The target is an AA1-like domain-containing protein from Eurotiales.

Target sequence: MQFTNTAALACALFSSIGLAAPRESAWGSVATVQLANDHSGANANVNIPVDGEKRSVQELWGHTAVAEHGLVFASSTQLTAFKQTTSCTFTKGDKVEATLNAQKTWASFGGVVDLCDAYIVCECDL

Starting minibinder sequence: GRTVTVRREGNRAVVRVRDDDLGVLDYHVPLQRPNRHVDQDFEFRDIPINVTARGLRVNVTYPDEDDPYDTVEETYRLDNQ

Folding the sequences together gives this model.
């Protein structure tokens, strides 16, 4: 069996292996997201899988420097490491609090906001 | 080419990276008291960019455009802004 032909044929399958970068970019992709409280000077980075799953901000940041008494306070957010197809959105109820992507990697919440009931979703954008 | 500028906005440094092929992007780095060290890694289009800060001194490190095994290191002082 020839090595090059077998490897090329496997890569040519219609499966996600050939379309998705095999370096785990799409499947193992992780975005690093910062919350910062500019009044207190606190900030913390968290690694979030880019998989479209909704995650609690309190669970992700609740044991970090931006948490006080079980509440998460932040005035801004930032993507610090990410693939160019990454999009992350913070929500509180039905309201979008911030959206981060390759064109807008930093956003202000417009003051210090209580995010204990907020969620974040990071997903691969089209 | 690739150029970096740094400016102060309140308690944050704004590091602007301009690349003729990749565009322009701003990275925000929190500034802390002089006895505290901030070290943040950014990744833009597979380019690793490291920013460190101590007080109002900011150091930016990134790969050389022509030789990615070499690094460019630039230091900025923000106390006159």
């Amino acid at each position: 069996m020839q090595f090059t032909n077998t490897a090329a044929l496997a890569c040519a399958l219609f499966s996600s292996i050939g379309l998705a970068a095999p370096r785990e970019s799409a499947w193992g992709s992780v975005a690093t997201v910062q919350l910062a409280n500019d009044h207190s000077g606190a900030n913390a980075n968290v690694n979030i899988p880019v998989d479209g799953e909704k995650r609690s901000v309190q669970e992700l940041w609740g044991h970090t420097a931006v948490a006080e008494h079980g509440l998460v306070f932040a005035s801004s957010t930032q993507l610090t490491a990410f693939k160019q197809t990454t999009s992350c959105t913070f929500t509180k109820g039905d309201k979008v609090e911030a959206t981060l992507n390759a064109q807008k990697t930093w956003a202000s919440f417009g003051g210090v906001v209580d995010l204990c009931d907020a969620y974040i979703v990071c997903e691969c954008d089209l | 080419g690739r150029t970096v500028t740094v400016r102060r906005e309140g308690n944050r440094a704004v590091v602007r990276v301009r690349d003729d092929d990749l565009g322009v992007l701003d990275y925000h780095v929190p500034l802390q008291r002089p006895n505290r060290h901030v070290d943040q890694d950014f990744e833009f289009r597979d380019i690793p960019i490291n920013v460190t800060a101590r007080g109002l001194r900011v150091n930016v490190t990134y790969p050389d455009e022509d030789d990615p095994y070499d690094t460019v290191e630039e230091t900025y002082r923000l106390d006159n802004q």

Every verdict on binding here comes from scoring the interface of a predicted structure, so nothing is measured.

The first mutant, Phe42→Ser in strand 4 of the binder, leaves predicted binding about the same. The phenyl ring rests against the target's Thr80, which the small serine hardly reaches. Meanwhile, the binder's Tyr27 gains contact with target residues Gln78 and Thr80, and may make up for the missing ring. The starting design remains the running best.

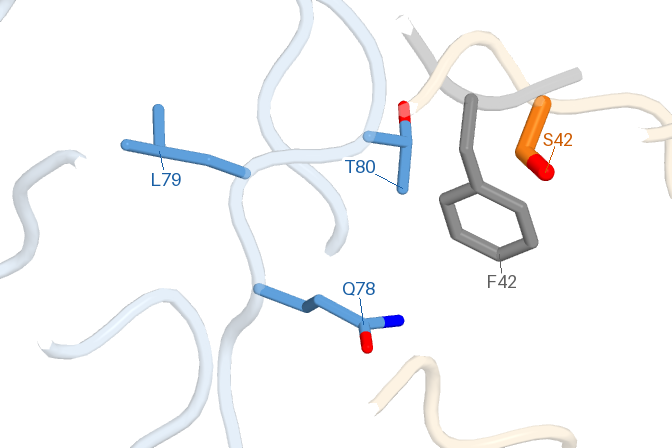
Phe42→Ser beside the target's Gln78, Leu79 and Thr80, with the old side chain in gray, the new one in orange and target residues in blue. Here and below, any dashes link polar atoms that lie close in one sampled model; the text counts only contacts that most of the models share.

Leu25→Ala + Phe42→Ser + Arg45→Glu is predicted to weaken binding. In the running best, these three binder residues lie against the target's Thr105, Thr80 and Gln84, respectively, but the mutant cannot be placed reliably on the target. Since Ser42 is tolerated alone, the loss probably involves one or both of the other mutations, or their combination with it.

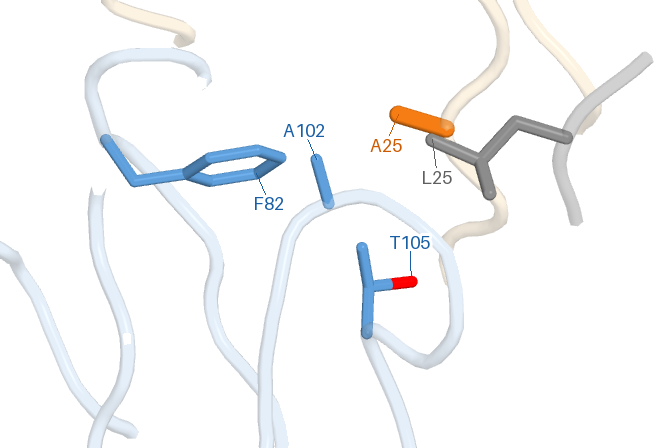
Leu25→Ala, shown with the target's Phe82, Ala102 and Thr105.

With Leu25→Gln, in binder strand 3, the modelled interaction gets stronger. Leucine only packs against the target's Thr105, whereas glutamine forms a hydrogen bond to it. Threonine carries a hydroxyl as well as a methyl group, so an amide is plausibly a better neighbour for it than a pure hydrocarbon. This mutant becomes the running best.

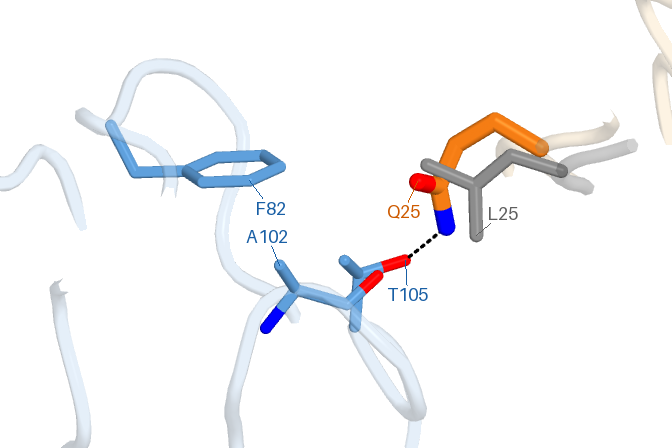
Leu25→Gln near Phe82, Ala102 and Thr105 of the target.

Gln32→Phe, in a binder loop, is far inferior by the score. The glutamine sits against the target's Gly41, and with phenylalanine in its place no dependable binding arrangement emerges. The mutation trades a flexible polar group for a rigid hydrophobic ring, but the contacts do not show why that is so costly in this sequence.

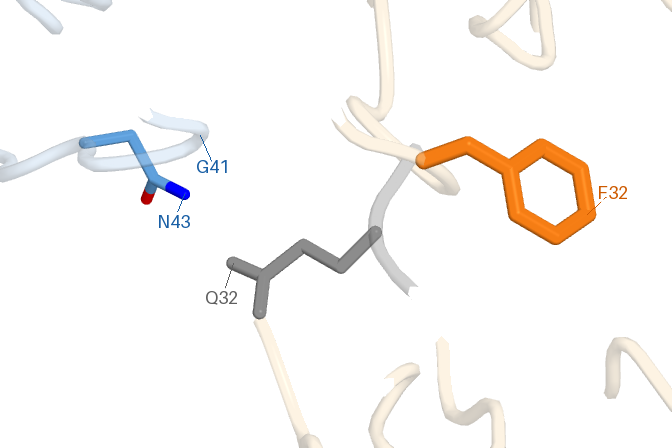
Gln32→Phe with target residues Gly41 and Asn43.

His28→Asn, in binder strand 3, scores about level with the running best and is not kept. The binder shifts on the target, yet asparagine, like histidine, touches the target's Trp106 and makes a backbone hydrogen bond to its Gln78. A bond made by the main chain can survive a change of side chain, which may explain the tolerance.

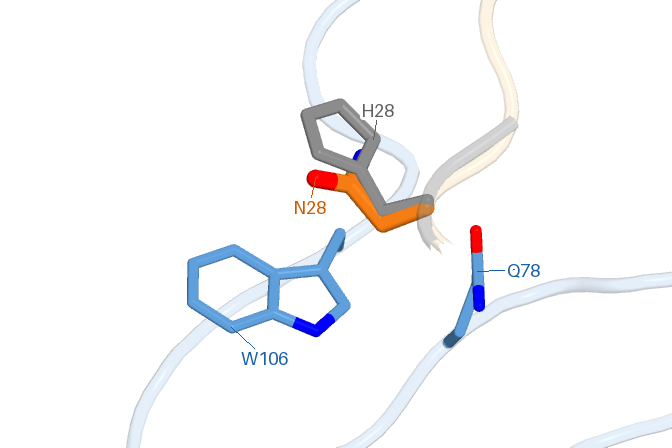
His28→Asn beside the target's Gln78 and Trp106.

Arg12→Leu, in binder strand 2, is predicted to weaken binding greatly. The arginine makes a salt bridge with the target's Asp38 and lies against its Trp106, while the leucine mutant has no trustworthy placement. Leucine has neither the charge nor the reach and flat surface of arginine, so it may give up both interactions without supplying a substitute.

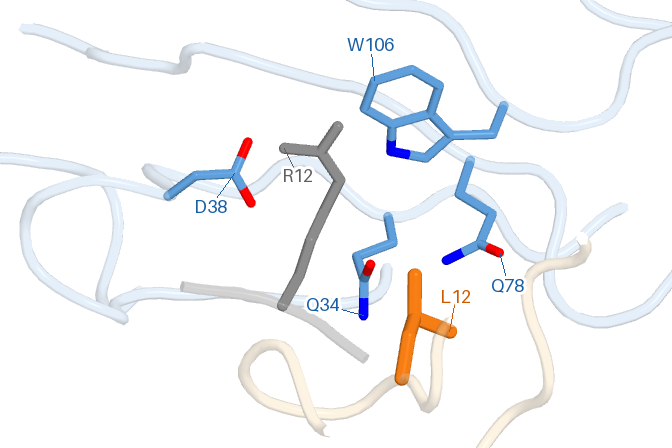
Arg12→Leu with the target's Gln34, Asp38, Gln78 and Trp106.

Phe42→Leu makes the modelled interaction weaker. The binder's phenylalanine leans on the target's Thr80, and with leucine the arrangement of the complex becomes uncertain. A branched side chain may fit this spot less well than a flat ring. Serine is tolerated here in the starting design, however, so the loss of the ring is not a complete explanation.

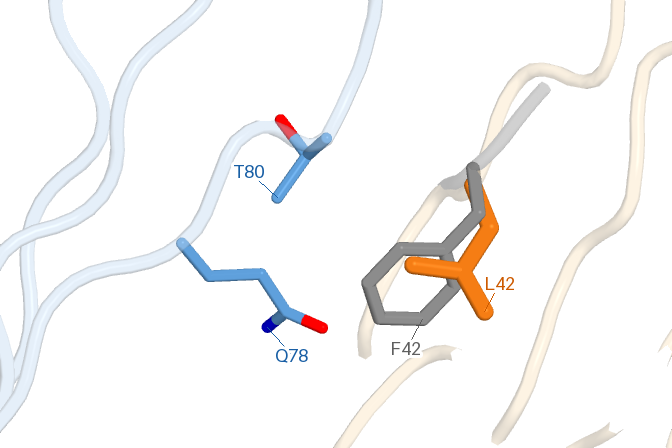
Phe42→Leu next to Gln78 and Thr80 of the target.

Arg12→Trp + Gln32→Phe + Leu56→Gly is predicted to strengthen binding greatly. At binder position 12, tryptophan gives up the salt bridge to the target's Asp38, but keeps contact with Trp106 and adds Ser76. The binder's Phe32 spreads across target residues Ala36, Asn37, Asp38 and Gly41, where glutamine meets only Gly41. Position 56, in a binder loop, has no lasting contact with the target as either leucine or glycine. Elsewhere, the binder's Asp46 gains a salt bridge with the target's Lys83.

Gln32→Phe is very costly alone, so its effect evidently depends on the surrounding sequence. One possibility is that removing Arg12 frees the area around the target's Asp38 for the phenyl ring, while the broad indole maintains packing against Trp106. No single mutation can be given the credit, and all three join Gln25 in the new running best.

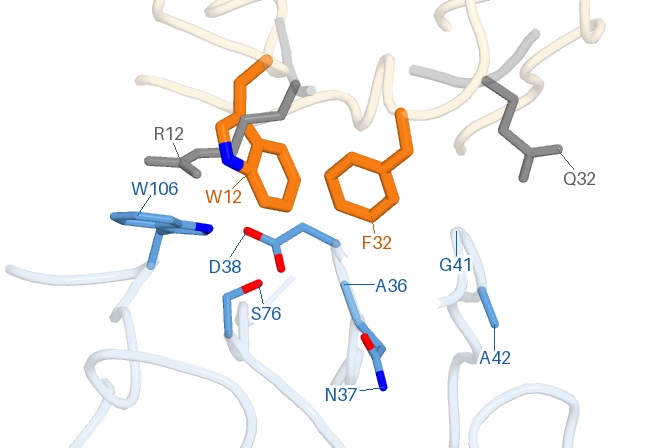
Arg12→Trp and Gln32→Phe among target residues Ala36, Asn37, Asp38, Gly41, Ser76 and Trp106.

Phe32→Leu is far inferior by the score. Leucine still reaches the target's Asp38 and Gly41 but no longer covers Ala36 and Asn37, and a hydrogen bond from the binder's Gln40 to the target's Asn43 also disappears. Being hydrophobic seems insufficient here, as the smaller side chain covers less of this stretch of the target than the ring does.

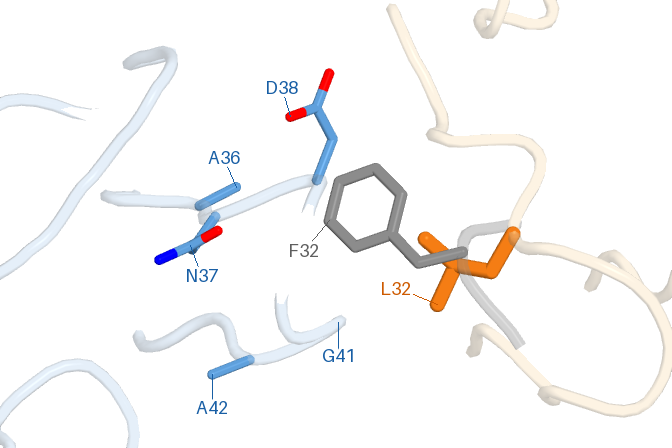
Phe32→Leu against the target's Ala36, Asn37, Asp38, Gly41 and Ala42.

With Phe32→Asp, the modelled interaction gets much weaker. The ring's broad contact shrinks to a glancing touch on the target's Asp38, whose negative charge probably repels the new carboxylate. The binder's Gln40 also loses its hydrogen bonds to target residues Gln34 and Asn43. New hydrogen bonds link binder residues Gln25, Asp26 and Arg45 to the target's Ala102, Thr105 and Gln84, respectively, but apparently do not compensate.

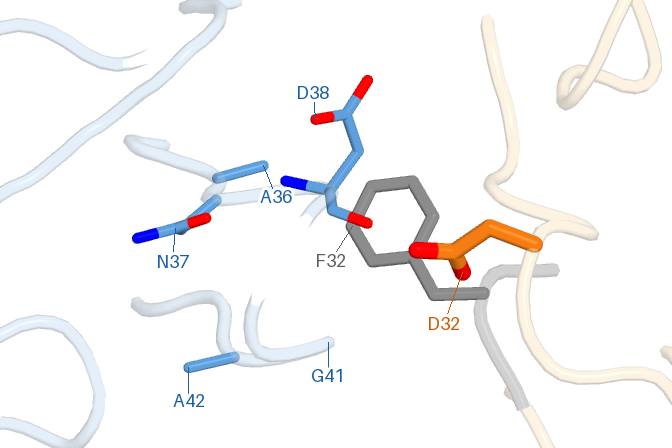
Phe32→Asp with Ala36, Asn37, Asp38, Gly41 and Ala42 of the target.

The His28→Arg mutant is superior by the score. Arginine keeps the same backbone hydrogen bond to the target's Gln78 and still lies against Trp106, so the contacts alone do not explain the gain. Its long, positively charged side chain may suit the electron-rich indole better, perhaps through a cation–π interaction. Arg28 is carried forward in the running best.

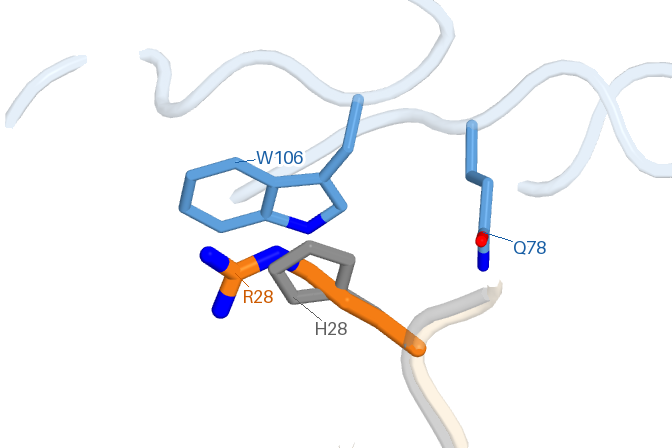
His28→Arg alongside target residues Gln78 and Trp106.

Pro30→Leu + Arg33→Gly + Asp46→Trp is predicted to weaken binding sharply. In binder strand 3, Pro30 only grazes the target's Asn43, whereas leucine settles against Asp38 and Gly41. The other two mutations remove polar links from binder loops. Arg33 hydrogen-bonds to the backbone of the target's His39 and Ser40, while glycine merely brushes Gly41. Asp46 pairs with the target's Lys83, while tryptophan finds no steady partner.

The binder also moves, and its Phe32 loses contact with the target's Ala36 and Asn37. Any of these losses could matter, and their shares cannot be separated.

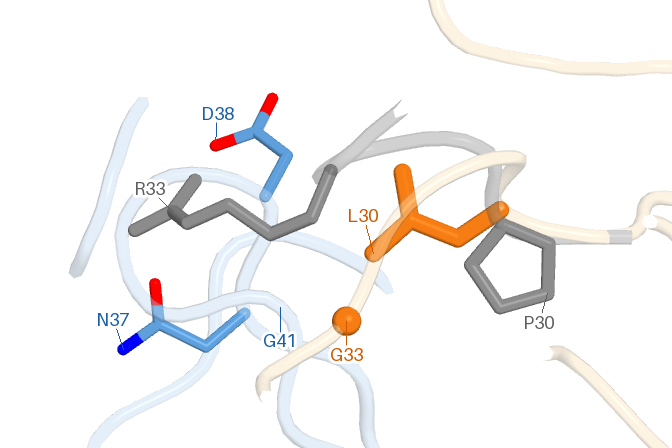
Pro30→Leu and Arg33→Gly near the target's Asn37, Asp38 and Gly41.

Phe42→Tyr makes no appreciable difference to predicted binding. Tyrosine rests on the target's Thr80 just as phenylalanine does, and its added hydroxyl appears neither to help nor to interfere. The running best keeps Phe42.

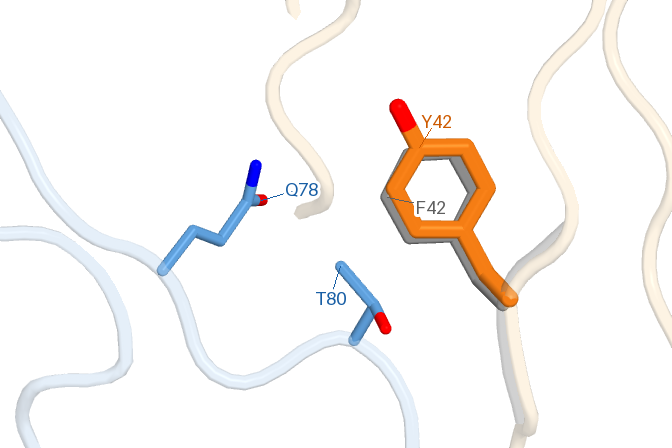
Phe42→Tyr beside the target's Gln78 and Thr80.

After Phe42→Met, the modelled interaction is much weaker. Methionine retains the contact with the target's Thr80, but the binder's Gln40, two positions along the same strand, loses its hydrogen bond to the target's Asn43. The flexible chain may support that neighbour less well than a ring does in this design, though it is unclear whether this accounts for so large a drop.

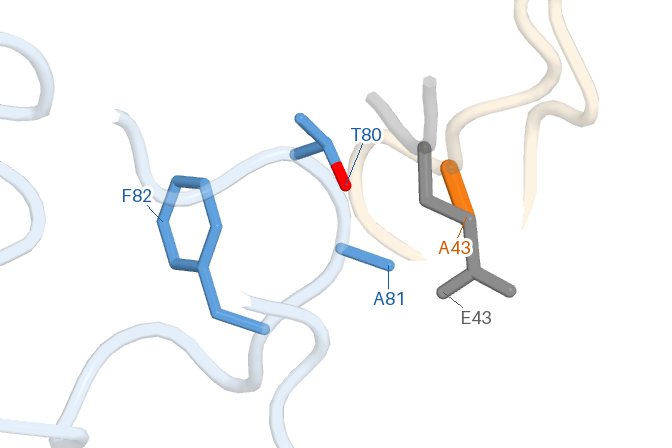

Phe42→Met with target residues Gln78 and Thr80.Two other mutants precede Phe42→Met in the order of testing and face the same running best. The first, Gln25→Leu + Arg28→Asp + Glu43→Ala, is far inferior by the score and yields no reliable complex. Leucine cannot form Gln25's hydrogen bond to the target's Thr105, and aspartate reverses the charge beside Trp106. The binder's Glu43 touches the target's Ala81 and pairs backbone to backbone with Thr80, a bond alanine could in principle keep. The individual effects remain unresolved.

The second, Arg28→Pro, is predicted to weaken binding severely. Arginine's contacts with the target's Gln78 and Trp106 give way to an uncertain placement. Proline lacks a backbone NH and fits poorly in a strand, so it probably disrupts the main-chain bond that histidine, asparagine and arginine all make.

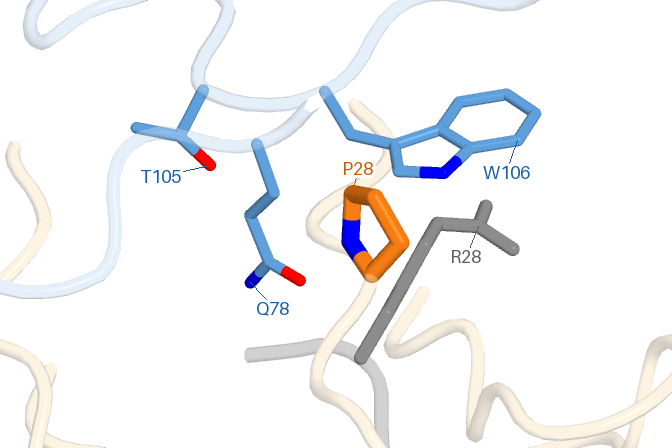
Arg28→Pro with the target's Gln78, Thr105 and Trp106 (the preceding close-up, labelled Phe42→Met, in fact shows Glu43→Ala with the target's Thr80, Ala81 and Phe82).

Neither is carried forward, and nor is Phe42→Met, which follows them.

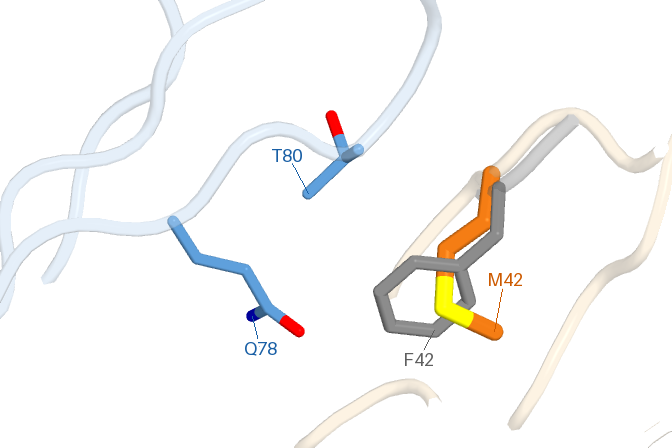
Phe42→Met next to the target's Gln78 and Thr80.

Asn35→Gly, in a binder loop, leaves the score essentially unchanged and is not kept. Neither residue has a steady contact with the target. The nearby binder residue Arg33 loses its hydrogen bond to the backbone of the target's His39 and gains contact with Gly41, changes that may roughly cancel.

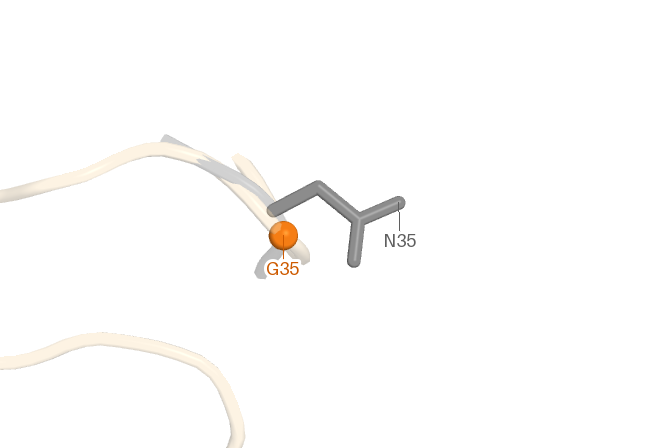
Asn35→Gly, with no target residue close enough to be drawn.

With Phe32→Tyr, the modelled interaction gets far weaker. Tyrosine touches the target's Asp38 and Gly41 but loses Ala36 and Asn37, and the binder's Arg33 no longer bonds to the backbone of His39 and Ser40. The binder's Gln25 gains a hydrogen bond to the backbone of the target's Ala102, evidently too little to compensate. The extra hydroxyl, tolerated at position 42, seems to unseat the loop here.

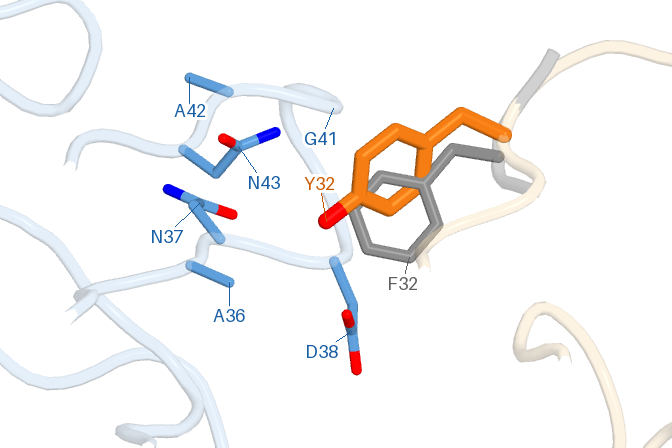
Phe32→Tyr among the target's Ala36, Asn37, Asp38, Gly41, Ala42 and Asn43.

Arg45→Glu, in a binder loop, is inferior by the score. Both side chains lie against the target's Gln84, so the contacts offer no explanation. Another negative charge near the binder's own Glu43 and Asp46 may be unfavourable.

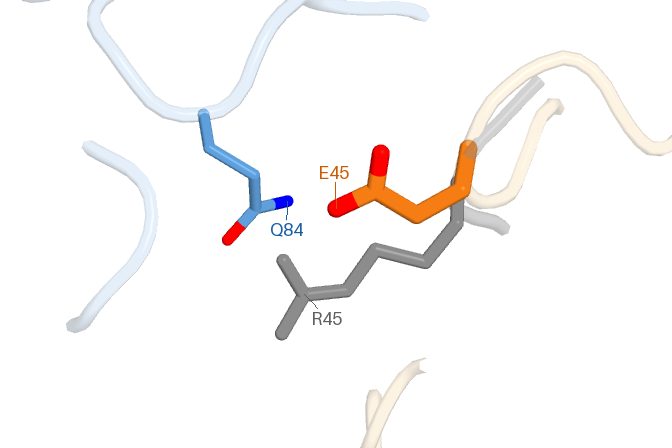
Arg45→Glu beside Gln84 of the target.

The best design overall carries Arg12→Trp + Leu25→Gln + His28→Arg + Gln32→Phe + Leu56→Gly. It is predicted to bind far more strongly than the starting design, and its interface is modelled with confidence.

Final minibinder sequence: GRTVTVRREGNWAVVRVRDDDLGVQDYRVPLFRPNRHVDQDFEFRDIPINVTARGGRVNVTYPDEDDPYDTVEETYRLDNQ

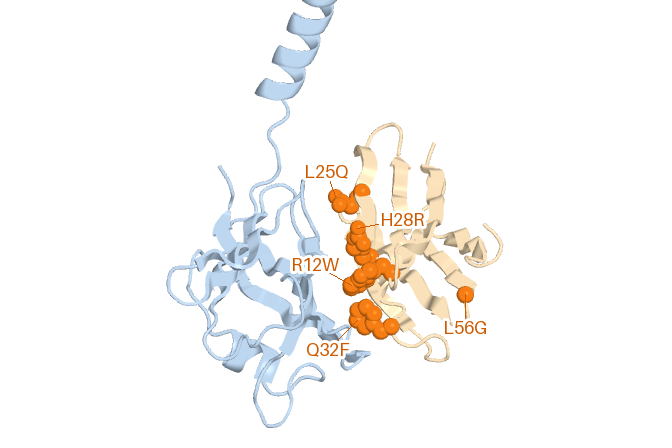
The whole final complex, with the target in pale blue, the binder in pale orange and the side chains that differ from the start as orange spheres.

The predictions favor a binder with phenylalanine at position 32, covering the target's Ala36, Asn37, Asp38 and Gly41, although that preference appears only alongside Trp12 and Gly56. Around the target's Trp106 they favor side chains with flat groups, Trp12 and Arg28, and beside Thr105 a hydrogen-bonding residue such as Gln25. Main-chain hydrogen bonds join binder positions 28 and 43 to the target's Gln78 and Thr80, and either phenylalanine or tyrosine serves at position 42. Polar binder residues complete the modelled interface: Arg33 meets the backbone of the target's His39 and Ser40, Gln40 meets Gln34 and Asn43, Arg45 meets Gln84, and Asp46 meets Lys83.

In the sequences tried, the predictions disfavor leucine, aspartate or tyrosine at binder position 32, leucine at 12, proline at 28, leucine or methionine at 42, and glutamate at 45.